Interviewer: A glutamate sits in a short loop between helices of heat shock factor 2-binding protein, our target, facing the strands of a 66-residue minibinder.

The target sequence is: MESFVKSLDGDVKELDSDENQFVFALAGIVTNVAAIASGREFLVNSSRVLLDTILQLLGDLKPGQCTKLKVLMLMSLYNVSINLKGLKYISESPGFIPLLWWLLSDPDTEVCLHVLRLVQSVVLEPEVFSRLASEVRSSLPLQRMLAMAKSRNPHLRAVAQALLEDLRTLARDA

The starting binder is: MRIVRALRRERDGYVVVLVRLPNGDRVFGRVPDPDDRDLESLAASALREAAETWGVPVDDEYVYEL

Predicted structure:
């Protein structure tokens, strides 16, 4: 994973080499395994290095770079987050909240949509959000969030609007 | 099964409920918003929807006692 990211420095490269196709296929397999309850439990219990690698790779890719791979990796993290231990592990990763906000700088609306769904999984979980609420609220890229709440993409618009409403409700009740 | 959160989304007219299953999974349910202040009724509806969406069996005892 890490050497793959290094090979992407410089000019933008498509995922059409054998190595790029392998990394993409592996990310898809992780997503599908994590879609099954026993699969995501296995990943959390026995494959934490893989989760760390996915988080690192997401941080190493630039906005607009490898967007289909980013979406697939974000889907895998979302599926892992369905398991509470998985959500706790992911959200305790150093720089997790800054990573999410940085990924929102991607111009691709599918990347942003899947980032926001992962944010939603965090915000709706009291055990995790109680630790992260101050950081989330203080660092939230509000202007970008408001722009997404007016997006022409109906799915992105809906998730952004819901997240902003939930954050306001949870702040009022705190 | 435990209900860990219920949020009314007035803009959409839905209640979102987060349910924690015994296997450690978290399931989200969205139910149409009855004008209802009884959170247990909303939670029961969300559990039923979660069972249908995720294929998780819903114990009748939990549906009516929530």
């Amino acid at each position: 994973m890490e050497s793959f990211v290094k090979s992407l420095d410089g000019d933008v490269k498509e995922l059409d080499s054998d190595e790029n196709q392998f990394v993409f296929a592996l990310a898809g397999i992780v997503t599908n395994v994590a879609a099954i309850a026993s699969g995501r439990e296995f990943l959390v219990n026995s494959s934490r290095v893989l989760l760390d690698t996915i988080l690192q790779l997401l941080g190493d890719l630039k906005p607009g770079q490898c967007t289909k791979l980013k979406v697939l990796m974000l889907m895998s993290l979302y599926n892992v987050s369905i398991n509470l231990k998985g959500l706790k592990y992911i959200s305790e990763s150093p720089g997790f909240i800054p990573l999410l906000w940085w990924l929102l700088s991607d111009p691709d609306t599918e990347v942003c949509l899947h980032v926001l769904r992962l944010v939603q999984s965090v915000v709706l979980e009291p055990e995790v959000f109680s630790r992260l609420a101050s950081e989330v609220r203080s660092s939230l890229p509000l202007q970008r969030m408001l722009a997404m709440a007016k997006s022409r993409n109906p799915h992105l618009r809906a998730v952004a609007q819901a997240l902003l409403e939930d954050l306001r409700t949870l702040a009022r009740d705190a | 099964m435990r209900i860990v959160r219920a949020l009314r989304r007035e803009r959409d007219g839905y209640v979102v409920v987060l349910v924690r299953l015994p296997n450690g999974d978290r399931v989200f349910g969205r139910v149409p918003d009855p004008d209802d202040r009884d959170l247990e009724s909303l939670a029961a509806s969300a559990l039923r929807e979660a069972a249908e969406t995720w294929g998780v069996p819903v114990d009748d005892e939990y549906v009516y006692e929530l």

What kind of evidence do we have?

Designer: Every structure and outcome here is computed, and no affinity is measured. Each mutant carries one swap in the binder and is compared with the baseline, the best design so far.

Interviewer: Take V4E. The binder's V4, on its first strand, rests against target P126.

Designer: The predicted loss is large, and the mutant cannot be placed reliably. A charged carboxylate is probably a poor partner for proline's nonpolar ring.

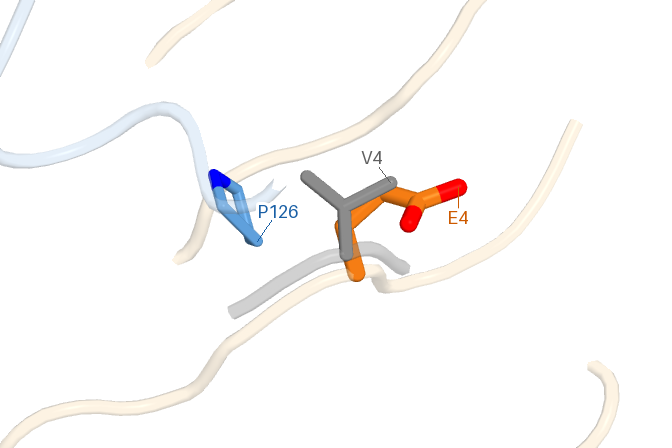
V4E beside target P126, with the old side chain gray, the new one orange and target residues blue. The close-ups each come from a single predicted structure, whose polar contacts are dashed; only those that persist from model to model count as bonds in the text.

Interviewer: Along that strand, R11 lies against target Q161. What about R11A?

Designer: Predicted binding is essentially unchanged, so the baseline stays. Alanine only grazes target E165, which suggests the arginine contributes little.

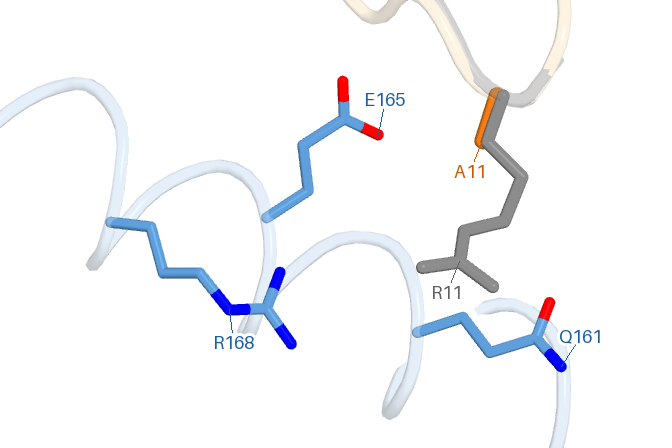
R11A with target Q161, E165 and R168.

Interviewer: R26, on the third strand, hydrogen-bonds to the target's S81 backbone and to S121's backbone and side chain. It pairs backbones with I82, touches I82, L84 and E125, and forms a salt bridge with E125, that loop glutamate. What does R26I do?

Designer: It is predicted to bind far more weakly, with no dependable placement. Isoleucine's side chain has neither charge nor hydrogen-bond donors, so it presumably cannot replace that network.

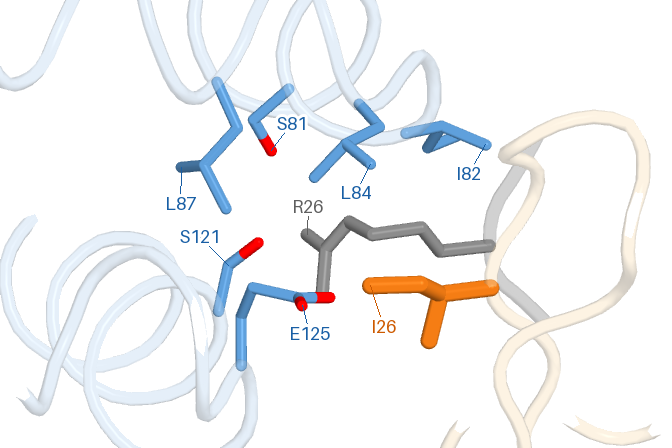
R26I laid onto the baseline pose, with target S81, I82, S121 and E125.

Interviewer: And R26Q, putting an amide among the same partners?

Designer: That is computed to be strongly unfavorable too, and the pose is uncertain. Glutamine can donate hydrogen bonds, but it is shorter and neutral, so polarity alone seems insufficient.

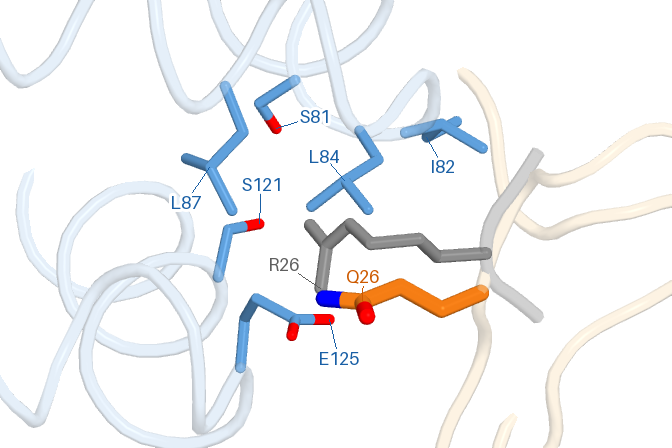
R26Q with target S81, I82, S121 and E125.

Interviewer: What about R26P, where the backbone pairs with target I82?

Designer: A large predicted loss, again without a trustworthy pose. Proline removes both the charged group and the backbone NH, and may distort the strand.

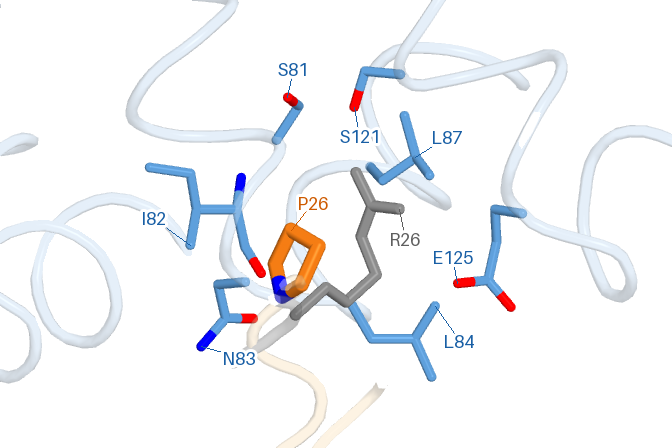
R26P laid onto the baseline pose, with target S81, I82, N83 and E125.

Interviewer: On the first strand, R5 hydrogen-bonds to the target's V123 backbone and touches L124, P126 and L170. How does R5I fare?

Designer: Predicted binding is much weaker, and no clear arrangement emerges. Despite the nonpolar neighbors, this baseline may need arginine's reach and hydrogen-bonding tip.

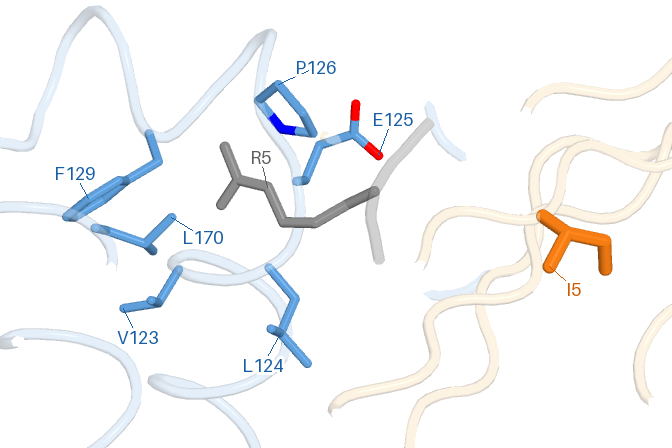
R5I laid onto the baseline pose, with target V123, L124, P126 and L170.

Interviewer: D25, on the third strand, forms a salt bridge with target R40 and leans on I82. What happens with D25L?

Designer: The predicted effect is strongly negative, leaving the placement unresolved. Leucine might suit I82, but it offers R40 no countercharge, which is the likely cost.

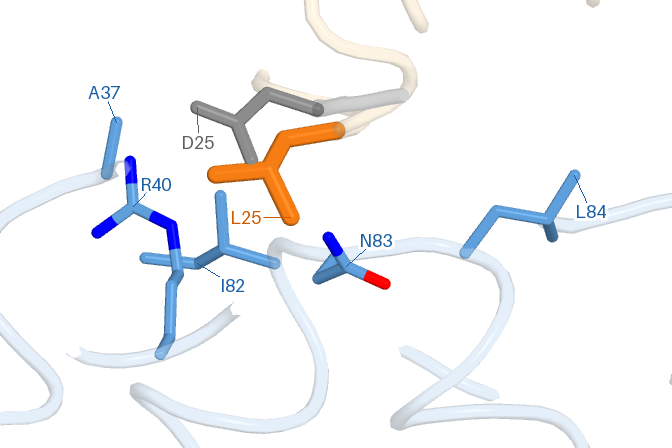
D25L laid onto the baseline pose, with target R40, I82 and L84.

Interviewer: R20, on the second strand, touches target L84 and forms salt bridges with E125 and E127. What about R20K?

Designer: It is predicted to bind more weakly, with no reliable pose to inspect. The charge survives, so perhaps arginine's broad, flat end matters more than charge itself.

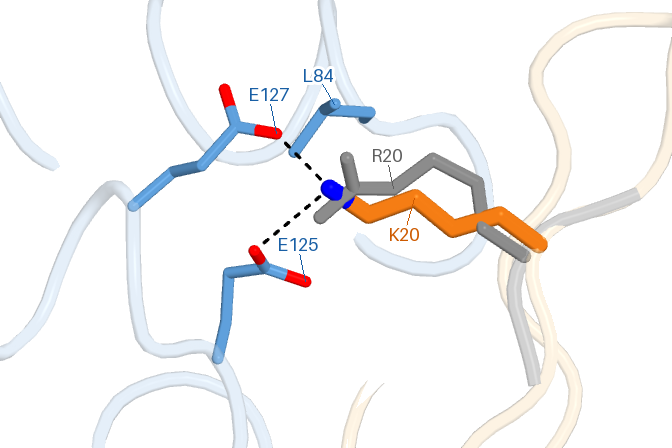
R20K with target L84, E125 and E127.

Interviewer: D25Y replaces the aspartate facing target R40 and I82 with an aromatic ring. What follows?

Designer: A predicted loss, milder than with leucine, and the pose is doubtful. Neither replacement can form the salt bridge, which points to a need for the acid.

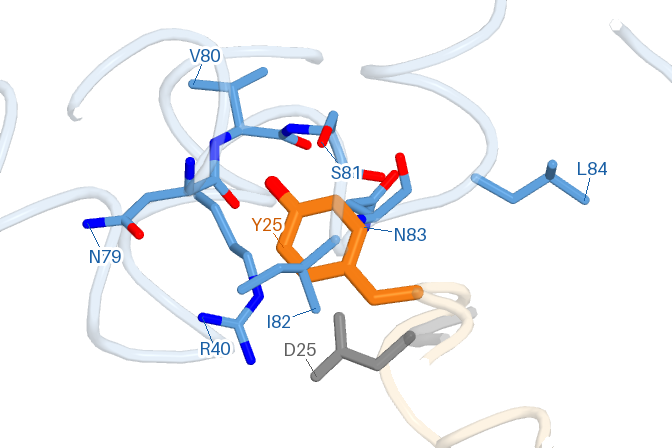
D25Y laid onto the baseline pose, with target R40, I82 and N83.

Interviewer: And R26N, in the network around target S81, I82, S121 and E125?

Designer: It is computed to be unfavorable, though less so than the other swaps here. Asparagine keeps the backbone pairing with I82 and hydrogen-bonds to E125, but loses the serine bonds and salt bridge. Binder R5 also trades its nonpolar contact with target L124 for a hydrogen bond to that residue's backbone. Arginine's length and charge together seem to be what fits position 26.

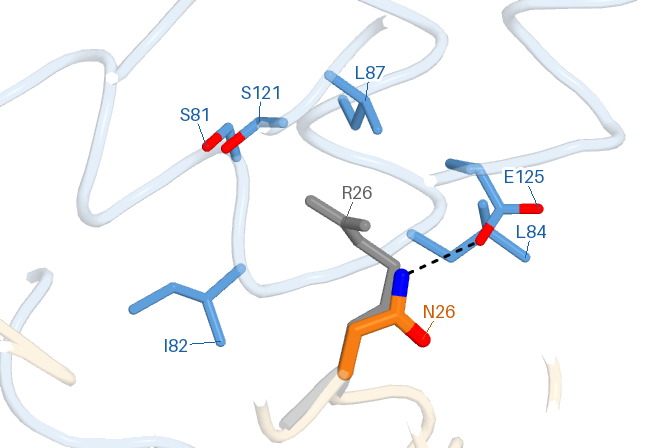
R26N with target S81, I82, S121 and E125.

Interviewer: What does R5V do to the arginine reaching target V123, L124, P126 and L170?

Designer: Predicted binding is weaker, by less than with isoleucine, and the placement is unclear. Both branched side chains lack the donor for V123's backbone, a plausible shared cause.

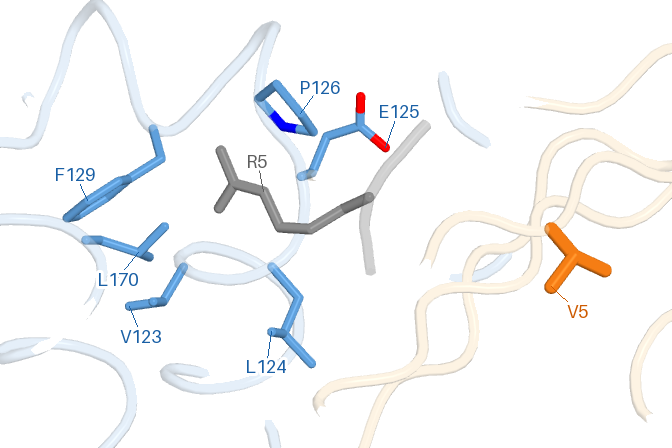
R5V laid onto the baseline pose, with target V123, L124, P126 and L170.

Interviewer: And R11L, at the arginine lying against target Q161?

Designer: This mutant is predicted to bind more tightly and becomes the baseline. Leucine only brushes Q161, but the binder shifts. Its L7 meets target L124, and its F28 gains contact and a backbone hydrogen bond with target R117. Binder R5 lets go of V123, P126 and L170. Since alanine changed little, removing the charge seems insufficient. Leucine may favor the new seating, though its own contact doesn't explain the gain.

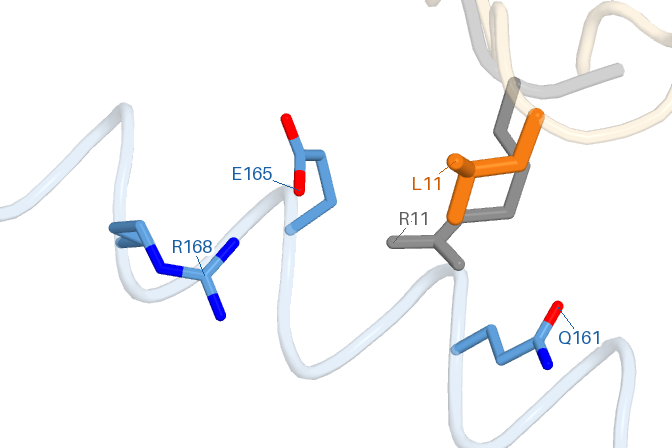
R11L with target Q161, E165 and R168.

Interviewer: In this baseline, W54 on the binder's helix rests against target L113 and R117. What about W54Y?

Designer: The predicted effect is negative. Tyrosine touches target M75, Y78, H114 and R117, with a hydrogen bond to H114 and a backbone one to N79. However, the L113 contact goes, binder R26 loses target L87, and binder V56 loses target I82. The larger tryptophan may seat the surrounding interface better.

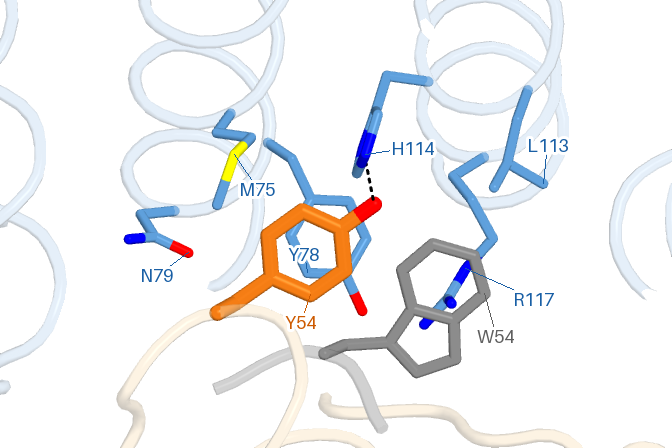
W54Y with target M75, Y78, N79, L113, H114 and R117.

Interviewer: E10, on the first strand, now has no consistent contact with the target. What does E10L do?

Designer: It is predicted to bind much more weakly, and no convincing pose appears. The contacts don't explain this. An effect on the binder's own fold is possible.

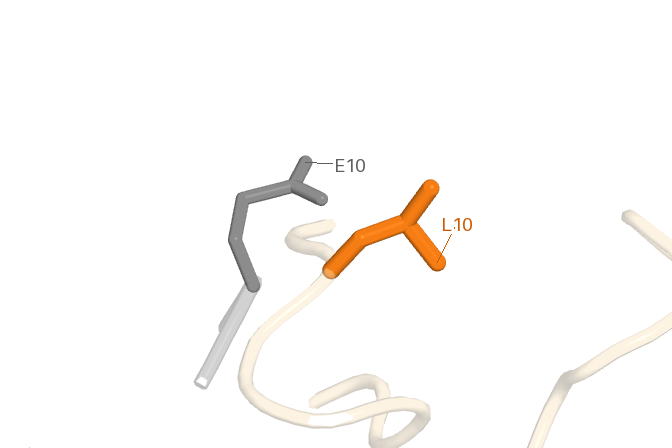
E10L laid onto the baseline pose, with no target residue close enough to draw.

Interviewer: F28, on the third strand, sits against target Y78, R117, Q120, S121 and L124, with that backbone hydrogen bond to R117. How does F28H fare?

Designer: The predicted loss is large. Histidine keeps only L124, and the binder moves. Its V4 and R5 return to target P126, and R5 bonds to V123 again, but binder L7, R26 and W54 lose target L124, I82 and L113, respectively. A smaller, more polar ring probably fills this patch poorly.

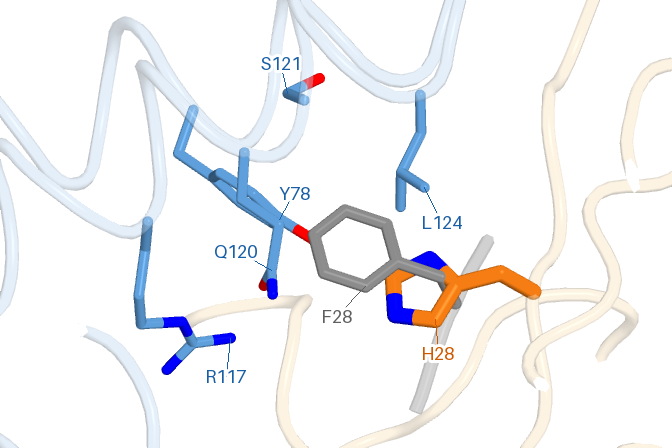
F28H with target Y78, R117, Q120, S121 and L124.

Interviewer: In this baseline, R20's contact is its salt bridge with target E125. What about R20Y?

Designer: A predicted gain, and it is carried forward. Tyrosine lies against E125 and hydrogen-bonds to it. The pose shifts, bringing binder L7, L11 and L18 against target P126, E165 and E125, respectively. L7 leaves L124, R26 loses its nonpolar contact with I82, and F28 loses its backbone bond to R117. Together with lysine's result on the earlier baseline, this suggests a flat, hydrogen-bonding side chain matters more here than charge.

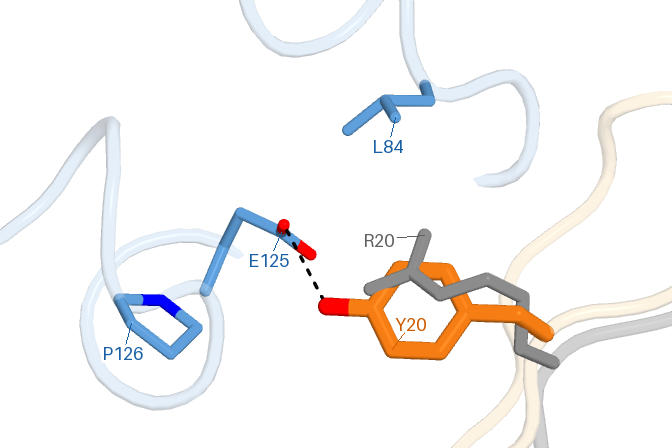
R20Y with target L84, E125 and P126.

Interviewer: Which design comes out best overall?

Designer: The one carrying R11L and R20Y. It is predicted to bind far more tightly than the start, and its modelled interface is confident.

Its sequence is: MRIVRALRRELDGYVVVLVYLPNGDRVFGRVPDPDDRDLESLAASALREAAETWGVPVDDEYVYEL

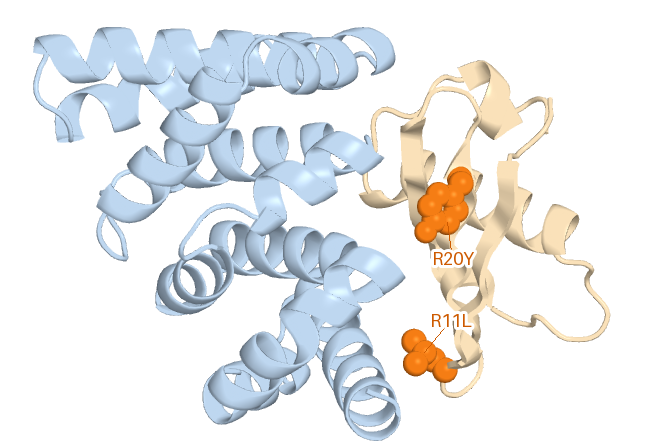
The final complex, with the target pale blue, the binder pale orange and the changed side chains as orange spheres.

Interviewer: So what does this target want from a binder?

Designer: The predictions favor a third strand that pairs G24 and R26 with the target's L84 and I82 backbones. On it, they favor an acid at 25 for target R40, arginine at 26 for S81, S121 and E125, and phenylalanine at 28 for the patch between Y78 and L124. Elsewhere they favor tyrosine at 20 against target E125, leucine at 11 near E165, and tryptophan at 54 against R117, H155 and V159.

They disfavor shorter, neutral side chains at 26, an uncharged residue at 25, lysine at 20, and smaller rings at 28 or 54. Leucine at 10 is also best avoided, although that position doesn't steadily touch the target. An acid at 4 and branched nonpolar residues at 5 are disfavored in the starting pose, though neither position makes a steady contact in the final one.